The binder covers a mostly helical face of an ACB domain-containing protein from Diversispora. This surface runs from one helix, through a short polar loop, onto a second helix bearing aromatic side chains, with lysines along its edge. The binder, a 71-residue minibinder, meets it with the end of its second helix, the following loop and its third helix.

Target sequence: MAQDLFKQAGDNFTALVSSANVSNEDQLKAYGWYKQATVGDASSTRPTGLFSKETAKWDAWFERKGKSQDEAKQEYINWVNELRVKYA

Starting binder sequence: SEEEERIKRLLDEAIDIVLDEKGVESEEERERLREELKEKFYDNYFIVFDEPEFYGAEFMYNAAKNLYKSL

The two are predicted to dock like this:
């Protein structure tokens, strides 16, 4: 049941991003929760390169370090639902 | 990688479909728009490249349409 909602959230996010002008900040927050939910904690080694897209993605993921995968799934679901309202 | 090249190919195809739909026939204007839309894609859809296997032709078409609308 939670996994079905998580998959639905992923599908909803992908559809939303393709059809709306979702800000990079909002996309990064979704990315961070998604990586925490599917992989777990980010590496403790920050990528080299200041202000790169790779650094921004790592930062978003690392910010969620220590959250359980189940908690991150719920946070991802919640955030995607918020984005669907924000960009409705 | 193979998936990154797939994404690039799908983006090229999606852009051309959108340009056809919008009636852009001048090759000079098409090339300018191709470059601008590709740049906007990389700036605004960059998380796709972290998970490229989950994004297909429908996504790219919708993204190209959205970017064209925002020109």
């Amino acid at each position: 049941m939670a996994q079905d909602l998580f998959k639905q959230a992923g599908d909803n996010f992908t559809a939303l991003v393709s059809s709306a002008n979702v800000s990079n900040e909002d996309q990064l927050k979704a990315y961070g929760w998604y990586k925490q939910a599917t992989v777990g904690d980010a590496s403790s080694t920050r990528p080299t390169g200041l202000f790169s897209k790779e650094t921004a993605k790592w930062d978003a993921w690392f910010e969620r370090k220590g959250k359980s995968q189940d908690e991150a799934k719920q946070e991802y679901i919640n955030w995607v639902n918020e984005l669907r309202v924000k960009y409705a | 990688s193979e998936e990154e090249e797939r994404i690039k190919r799908l983006l090229d195809e999606a852009i051309d479909i959108v340009l056809d739909e919008k009636g852009v026939e001048s090759e000079e204007e098409r090339e300018r728009l191709r470059e601008e839309l590709k740049e906007k894609f990389y700036d605004n859809y960059f998380i796709v490249f972290d998970e490229p296997e989950f994004y297909g032709a429908e996504f790219m078409y919708n993204a190209a349409k959205n970017l064209y609308k925002s020109l």

Nothing here is measured: the structures are predicted, and each change in binding reflects how a computer model judges that mutant's interface.

The first mutant changes three residues in the binder's loop: phenylalanine 46 to glutamine, isoleucine 47 to tyrosine and aspartate 50 to proline. Phe46 lies against the target's Asn24, Leu28, Lys53 and Lys57, and Ile47 against its Phe13 and Tyr31, while Asp50 hydrogen bonds to Tyr31 and forms a salt bridge with Lys57. The combination is computed to be unfavorable, and the model cannot place the binder reliably. Losing a ring and a charge together may be too much, but the edits cannot be separated.

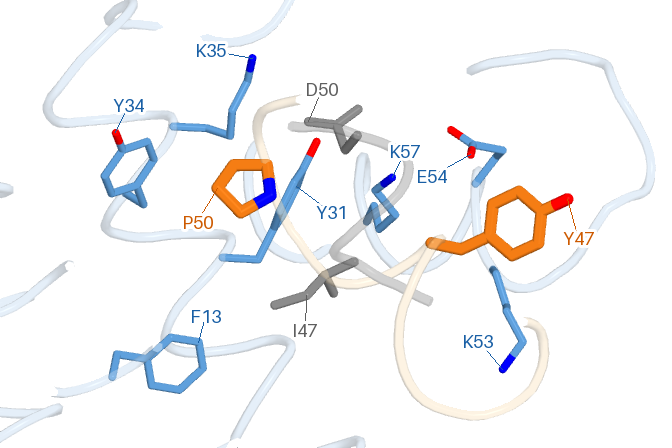
Isoleucine 47 to tyrosine and aspartate 50 to proline near the target's Phe13, Tyr31 and Lys57, with old side chains gray, new ones orange and target residues blue. Each close-up shows one of several predicted models, with close polar atoms joined by dashes; the text counts only contacts that most of the models share.

Again from the starting design, isoleucine 47 to tryptophan is combined with asparagine 62 to lysine and asparagine 66 to arginine. Ile47 sits by the target's Phe13 and Tyr31; on the third helix, Asn62 touches the target's Ser18, and Asn66 its Ser19 and Ala20. The modelled interface deteriorates, leaving no trustworthy arrangement. All three side chains grow, so crowding is one possibility.

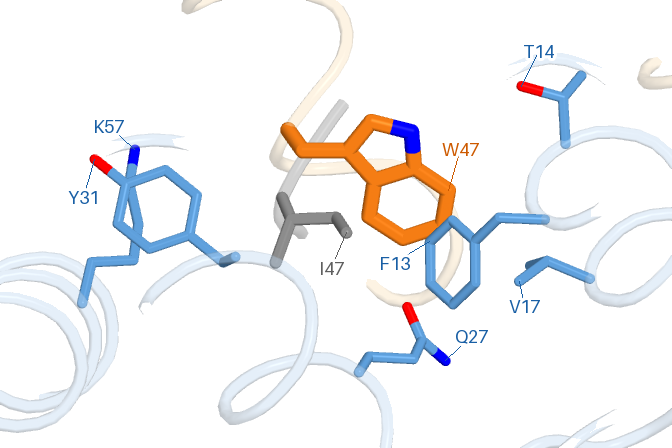
Isoleucine 47 to tryptophan, with the target's Phe13, Gln27 and Tyr31.

The next mutant takes phenylalanine 46 to tyrosine, aspartate 50 to valine and phenylalanine 54 to methionine. The first two share the target's Lys57, while Phe54, also in the loop, only grazes its Tyr34. This is predicted to weaken binding, and the docking is uncertain. Valine cannot make aspartate's salt bridge or hydrogen bond, which may contribute.

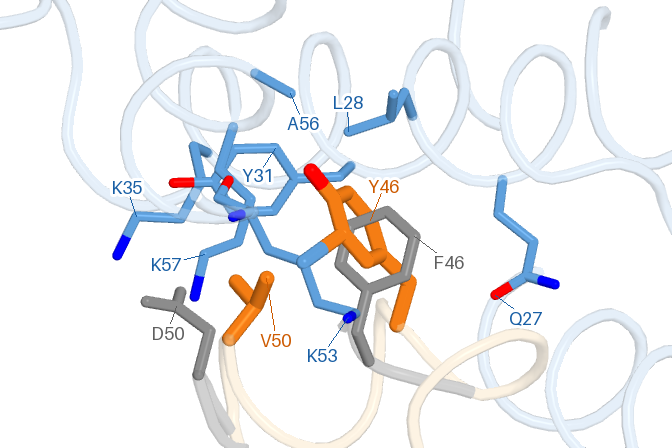
Phenylalanine 46 to tyrosine and aspartate 50 to valine, with the target's Leu28, Tyr31 and Lys57.

Asparagine 44 to aspartate is then paired with asparagine 66 to arginine. Asn44, at the end of the second helix, hydrogen bonds through its backbone to the target's Gln27, and Asn66 bonds to the backbone of the target's Ala20. The modelled interaction gets weaker. With the binder's position unresolved, there are no contacts to explain why.

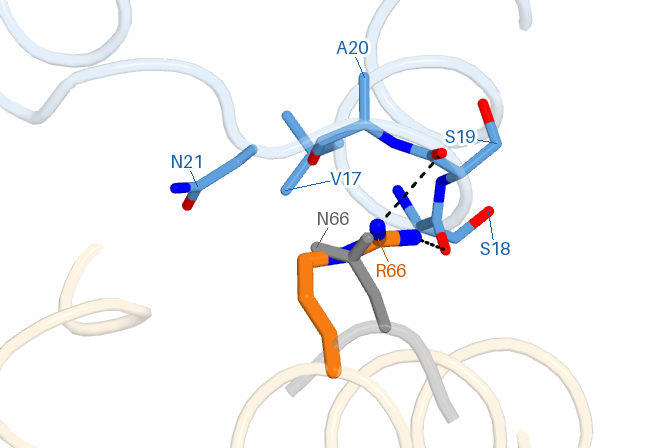
Asparagine 66 to arginine beside the target's Ser19, Ala20 and Asn21.

Asparagine 62 to serine and alanine 63 to glutamine alter neighbors that both meet the target's Ser18, Ala63 through a hydrogen bond between backbones. The pair is computed to be unfavorable, again without a dependable placement. Glutamine might be too long for so close an approach, though the serine could equally be responsible.

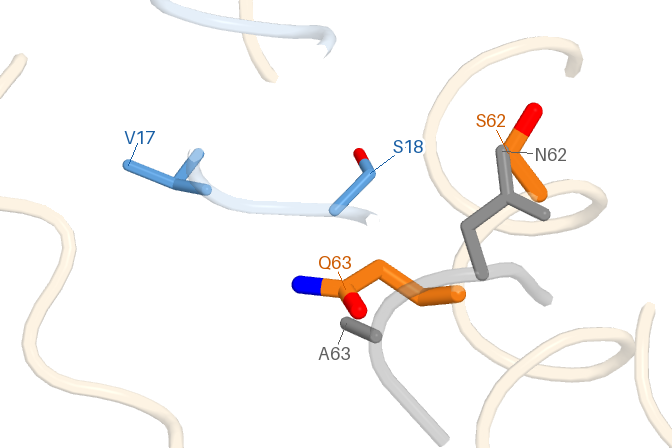
Alanine 63 to glutamine and asparagine 62 to serine, with the target's Val17 and Ser18.

Isoleucine 47 to tyrosine now comes alone, replacing the branched side chain that rests on the target's Phe13 and Tyr31. The modelled interface deteriorates and the binder has no well-defined position. The starting design apparently does not accommodate the larger ring here.

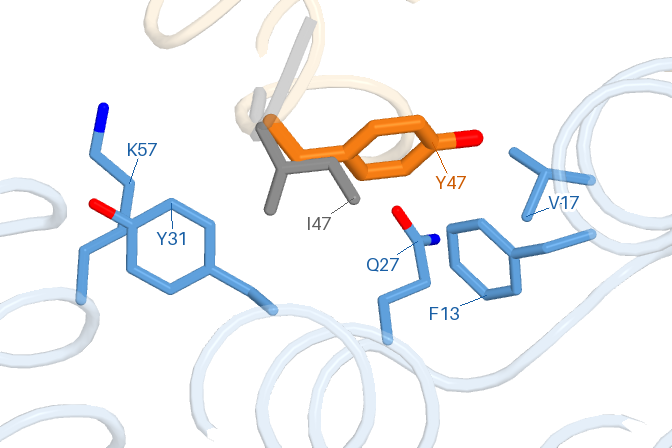
Isoleucine 47 to tyrosine, overlaid on the earlier design's pose, with the target's Phe13, Gln27 and Tyr31.

Phenylalanine 54 to arginine comes with alanine 63 to valine. Phe54 has only its glancing contact with the target's Tyr34, and Ala63 its backbone bond to Ser18. The modelled interaction gets much stronger, and this mutant becomes the running best. Arg54 lies along the target's Tyr34 and hydrogen bonds to Tyr76 and the backbone of Gly10. Val63 rests on Ser18, and the binder's Ile47 now reaches the target's Lys57. Arginine's long stem and hydrogen-bonding tip seem well suited to this partly polar site, although the credit belongs to the pair.

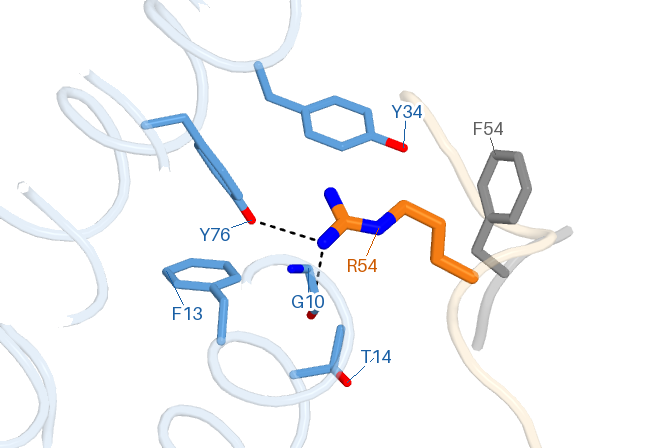
Phenylalanine 54 to arginine among the target's Gly10, Tyr34 and Tyr76.

On that background, tyrosine 55 to phenylalanine removes the hydroxyl from a loop residue that leans on the target's Thr14. The edit is predicted to weaken binding greatly. Phe55 still touches Thr14, while the binder's Ile47 trades the target's Lys57 for Gln27. These small shifts do not explain so large a loss.

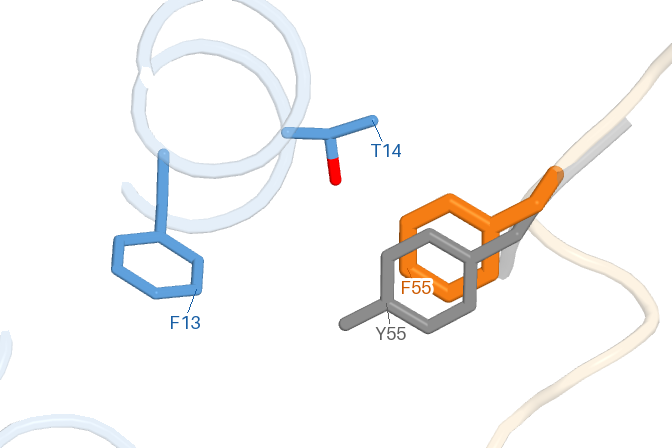
Tyrosine 55 to phenylalanine, with the target's Phe13 and Thr14.

Asparagine 66 to arginine is next made by itself. In the running best, Asn66 hydrogen bonds to the target's Asn21. The modelled interface improves, and the edit is carried forward. Arg66 keeps that partner, lies over Ser19 and Ala20, and bonds to the backbone of Val17, Ser18 and Ala20. The end of a helix exposes carbonyl oxygens, a natural match for arginine's donors. That probably outweighs the loss of the bond from the binder's Tyr45 to Val17 and of the contacts from its Asn62 and Val63 to Ser18.

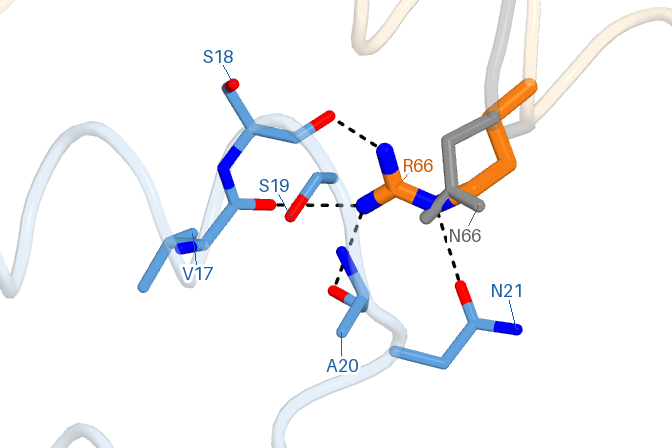
Asparagine 66 to arginine alongside the target's Val17, Ser18, Ala20 and Asn21.

Isoleucine 47 to tyrosine returns in this new setting, where Ile47 touches the target's Phe13, Gln27, Tyr31 and Lys57. It is computed to be unfavorable. Tyr47 keeps the first three neighbors and hydrogen bonds to Gln27, but no longer reaches Lys57. The binder's Tyr45 and Val63 even regain their lost contacts, so the cause is not evident.

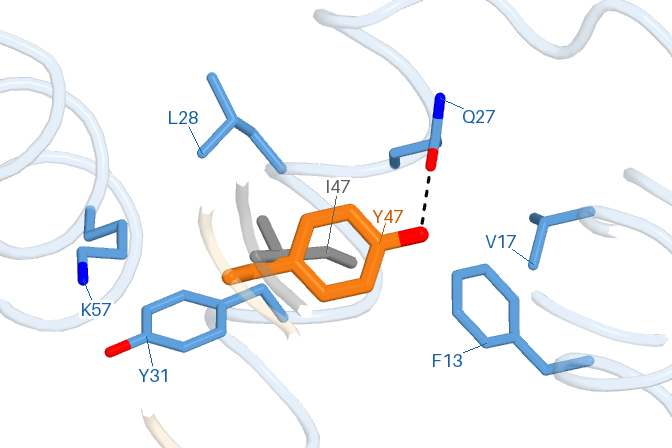
Isoleucine 47 to tyrosine, with the target's Phe13, Gln27, Tyr31 and Lys57.

Aspartate 50 to proline is combined with phenylalanine 59 to valine. Asp50 holds the target's Tyr31 and Lys57, though it sits near the like charge of the target's Glu54; Phe59, on the third helix, spans Thr14, Val17 and Ser18. The modelled interaction gets much weaker, and no convincing complex emerges. Any relief from repulsion seems outweighed by giving up a salt bridge and a broad ring, or by proline stiffening the loop.

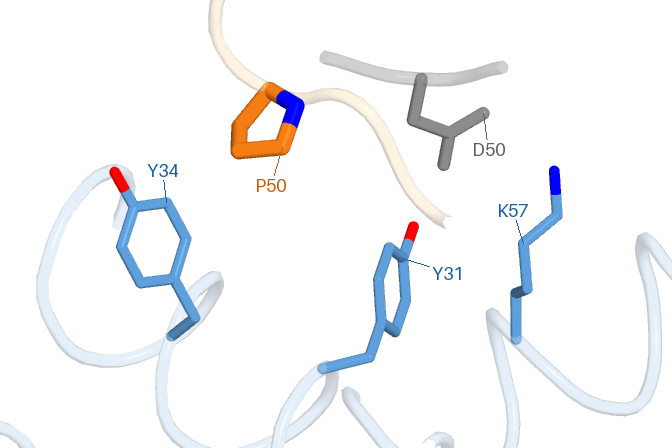
Aspartate 50 to proline, overlaid on the earlier design's pose, with the target's Tyr31, Tyr34 and Lys57.

Asparagine 44 to lysine lengthens a residue whose contact is a backbone bond to the target's Gln27. The modelled interface deteriorates sharply. Lys44 keeps that bond and gains one to the target's Asn21, but the binder's Arg66 loses its bonds to Asn21 and the backbone of Val17 and Ser18. The two positive side chains may be competing for the same short stretch of target.

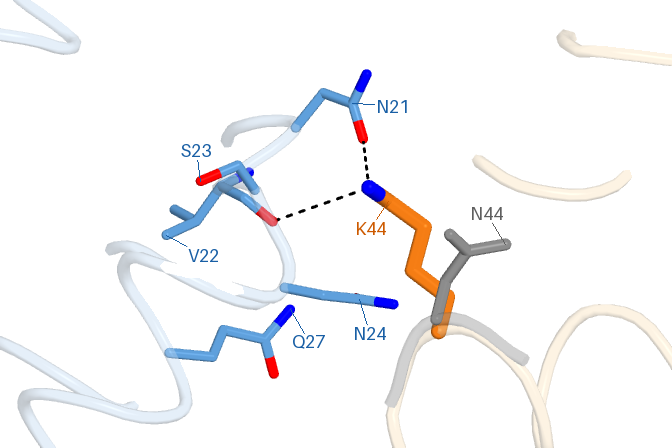
Asparagine 44 to lysine, with the target's Asn21, Asn24 and Gln27.

The following mutant combines asparagine 44 to lysine, isoleucine 47 to tyrosine and asparagine 62 to lysine. Asn44 has its backbone bond to the target's Gln27, Ile47 lies among Phe13, Gln27, Tyr31 and Lys57, and Asn62 just brushes Ser18. Together they are predicted to strengthen binding, and all three join the running best.

Lys44 now bonds to the target's Asn21, Asn24 and the backbone of Val22, Tyr47 bonds to Gln27, and Lys62 settles against Ser18. The binder's Arg66 gives up Asn21 but keeps its backbone partners, while the backbones of its Asp43 and Phe46 gain bonds to the target's Lys53 and Lys57. Two of these edits were unfavorable alone, so the gain probably depends on their fitting together; Lys62 is never tested singly.

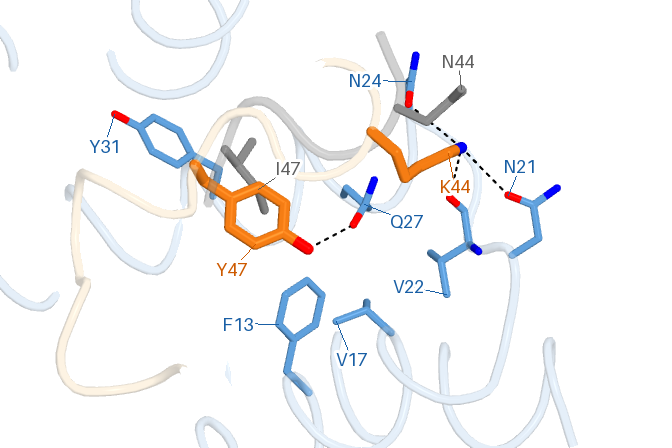
Isoleucine 47 to tyrosine and asparagine 44 to lysine, with the target's Phe13, Asn21, Val22, Asn24 and Gln27.

Phenylalanine 46 to glutamate puts an acid where the ring lies among the target's Gln27, Leu28, Lys53 and Lys57. This is computed to be strongly unfavorable, and the binder can no longer be placed with assurance. Despite the lysines' charge, the site probably needs a nonpolar surface against Leu28 and their hydrocarbon stems.

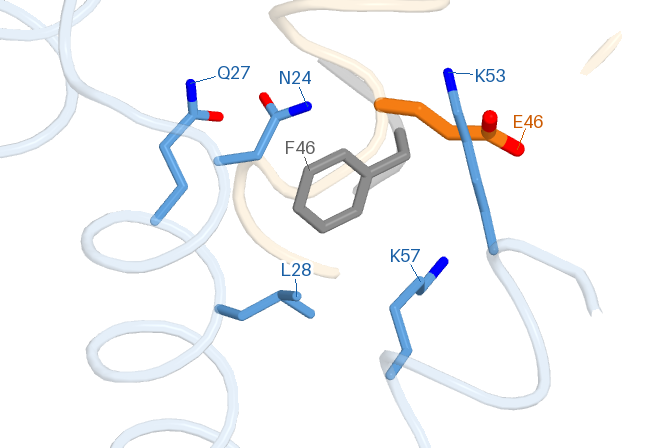
Phenylalanine 46 to glutamate, with the target's Leu28, Lys53 and Lys57.

Phenylalanine 59 to valine, on its own, shrinks the side chain covering the target's Thr14, Val17 and Ser18. The modelled interaction gets weaker. Val59 reaches only Thr14, and the binder's Tyr55 lets go of that residue. The binder's Arg54 leaves Tyr34 and Tyr76 for a salt bridge with the target's Asp11, and its Asp50 gains one with Lys35. These new charge pairs apparently do not make up for the lost coverage.

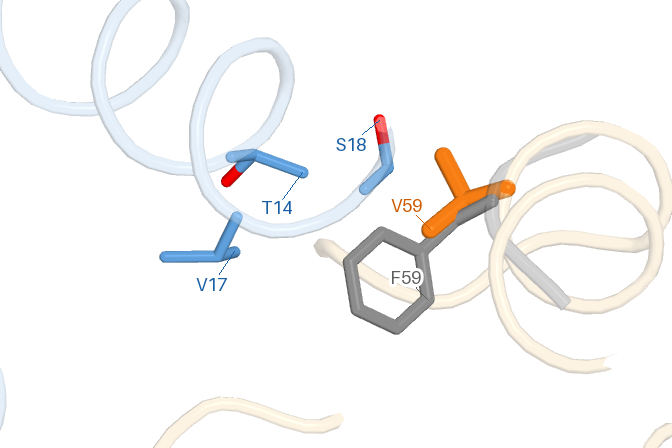
Phenylalanine 59 to valine, facing the target's Thr14, Val17 and Ser18.

Tyrosine 55 to phenylalanine, phenylalanine 59 to isoleucine and lysine 62 to arginine all face the target's first helix, where the old residues collectively cover Thr14, Val17 and Ser18. The modelled interface is essentially unchanged, so the running best stays. Phe55 has no consistent contact, Ile59 touches Thr14 and Ser18, and Arg62 only skims Ser18. The binder's Arg54 moves from the target's Tyr34 and Tyr76 to Phe13 and Thr14, which may compensate. The earlier cost of Phe55 thus seems to depend on its surroundings.

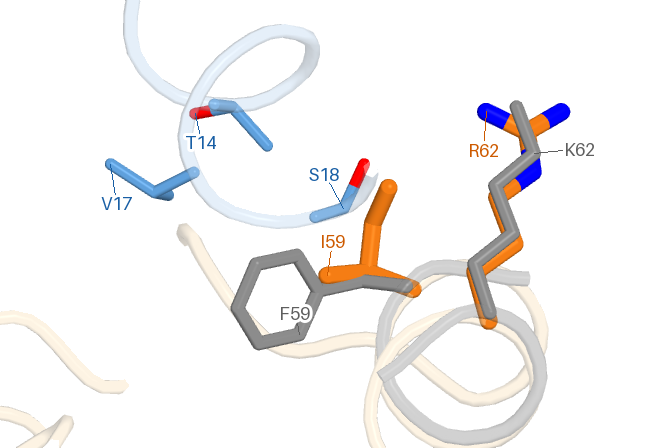
Phenylalanine 59 to isoleucine and lysine 62 to arginine, with the target's Thr14, Val17 and Ser18.

Aspartate 43 to serine, tyrosine 45 to tryptophan and phenylalanine 59 to leucine come together. Asp43, on the second helix, forms a salt bridge with the target's Lys53; Tyr45, in the loop, touches Val17 and bonds to its backbone; and Phe59 also covers Val17. The set is predicted to weaken binding severely, leaving the docking in doubt. Removing the charge pair and disturbing both rings around Val17 could each contribute.

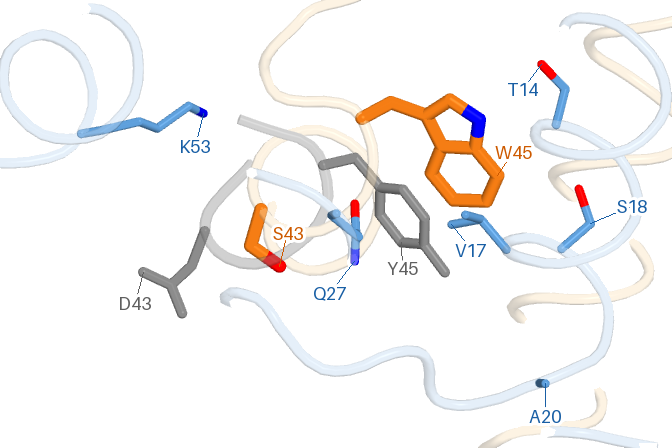
Tyrosine 45 to tryptophan and aspartate 43 to serine, with the target's Val17 and Lys53.

Phenylalanine 46 to tryptophan is paired with arginine 66 to leucine. Phe46 sits between the target's Gln27, Leu28, Lys53 and Lys57, and Arg66 bonds to the backbone of Val17, Ser18 and Ala20. The modelled interface deteriorates markedly. Trp46 keeps the old neighbors and adds Tyr31, but the binder's Tyr47 loses that contact, and its Lys44 releases the target's Asn24. Leu66 touches Ser19 and Ala20 without hydrogen bonding. Both crowding by tryptophan and the missing arginine bonds are plausible causes.

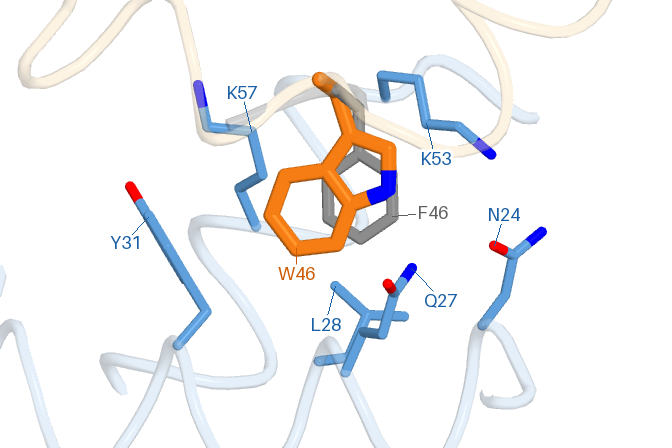
Phenylalanine 46 to tryptophan, with the target's Leu28, Tyr31, Lys53 and Lys57.

The best design overall is therefore the mutant carrying Lys44, Tyr47, Arg54, Lys62, Val63 and Arg66. Its interface is confidently modelled and is predicted to bind far more strongly than the starting one.

Final binder sequence: SEEEERIKRLLDEAIDIVLDEKGVESEEERERLREELKEKFYDKYFYVFDEPERYGAEFMYKVAKRLYKSL

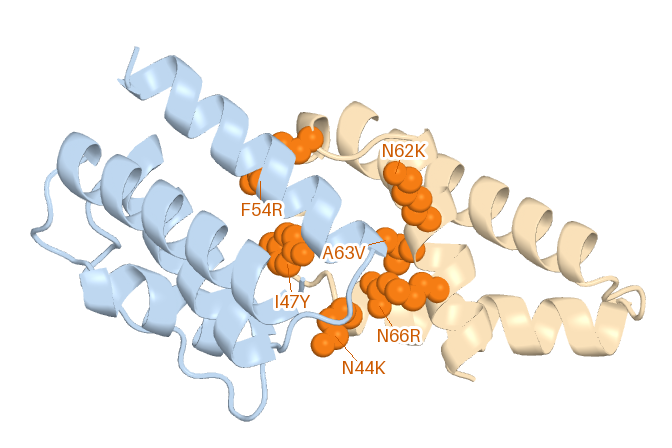
The whole final complex, with the target pale blue, the binder pale orange and the side chains that differ from the start as orange spheres.

Against this target, the predictions favor an aromatic center with long hydrogen-bond donors around it. The binder's Phe46 covers the target's Leu28 and lysine stems, while its Tyr45, Tyr55 and Phe59 cover the target's Thr14 to Ser18 stretch. Arginine at binder position 66 suits the exposed backbone around Ser18 and Ala20. Arginine at 54, introduced with a compact valine at 63, reaches the target's Gly10, Tyr34 and Tyr76. The acids at 43 and 50 pair with the target's Lys53 and Lys57, and every mutant replacing either fares worse, though always alongside other edits.

Lysine at 44 and tyrosine at 47 are favored only together and with lysine at 62. The predictions argue against making either alone, and against an acid at 46, a side chain as small as valine at 59, or removing the Tyr55 hydroxyl by itself.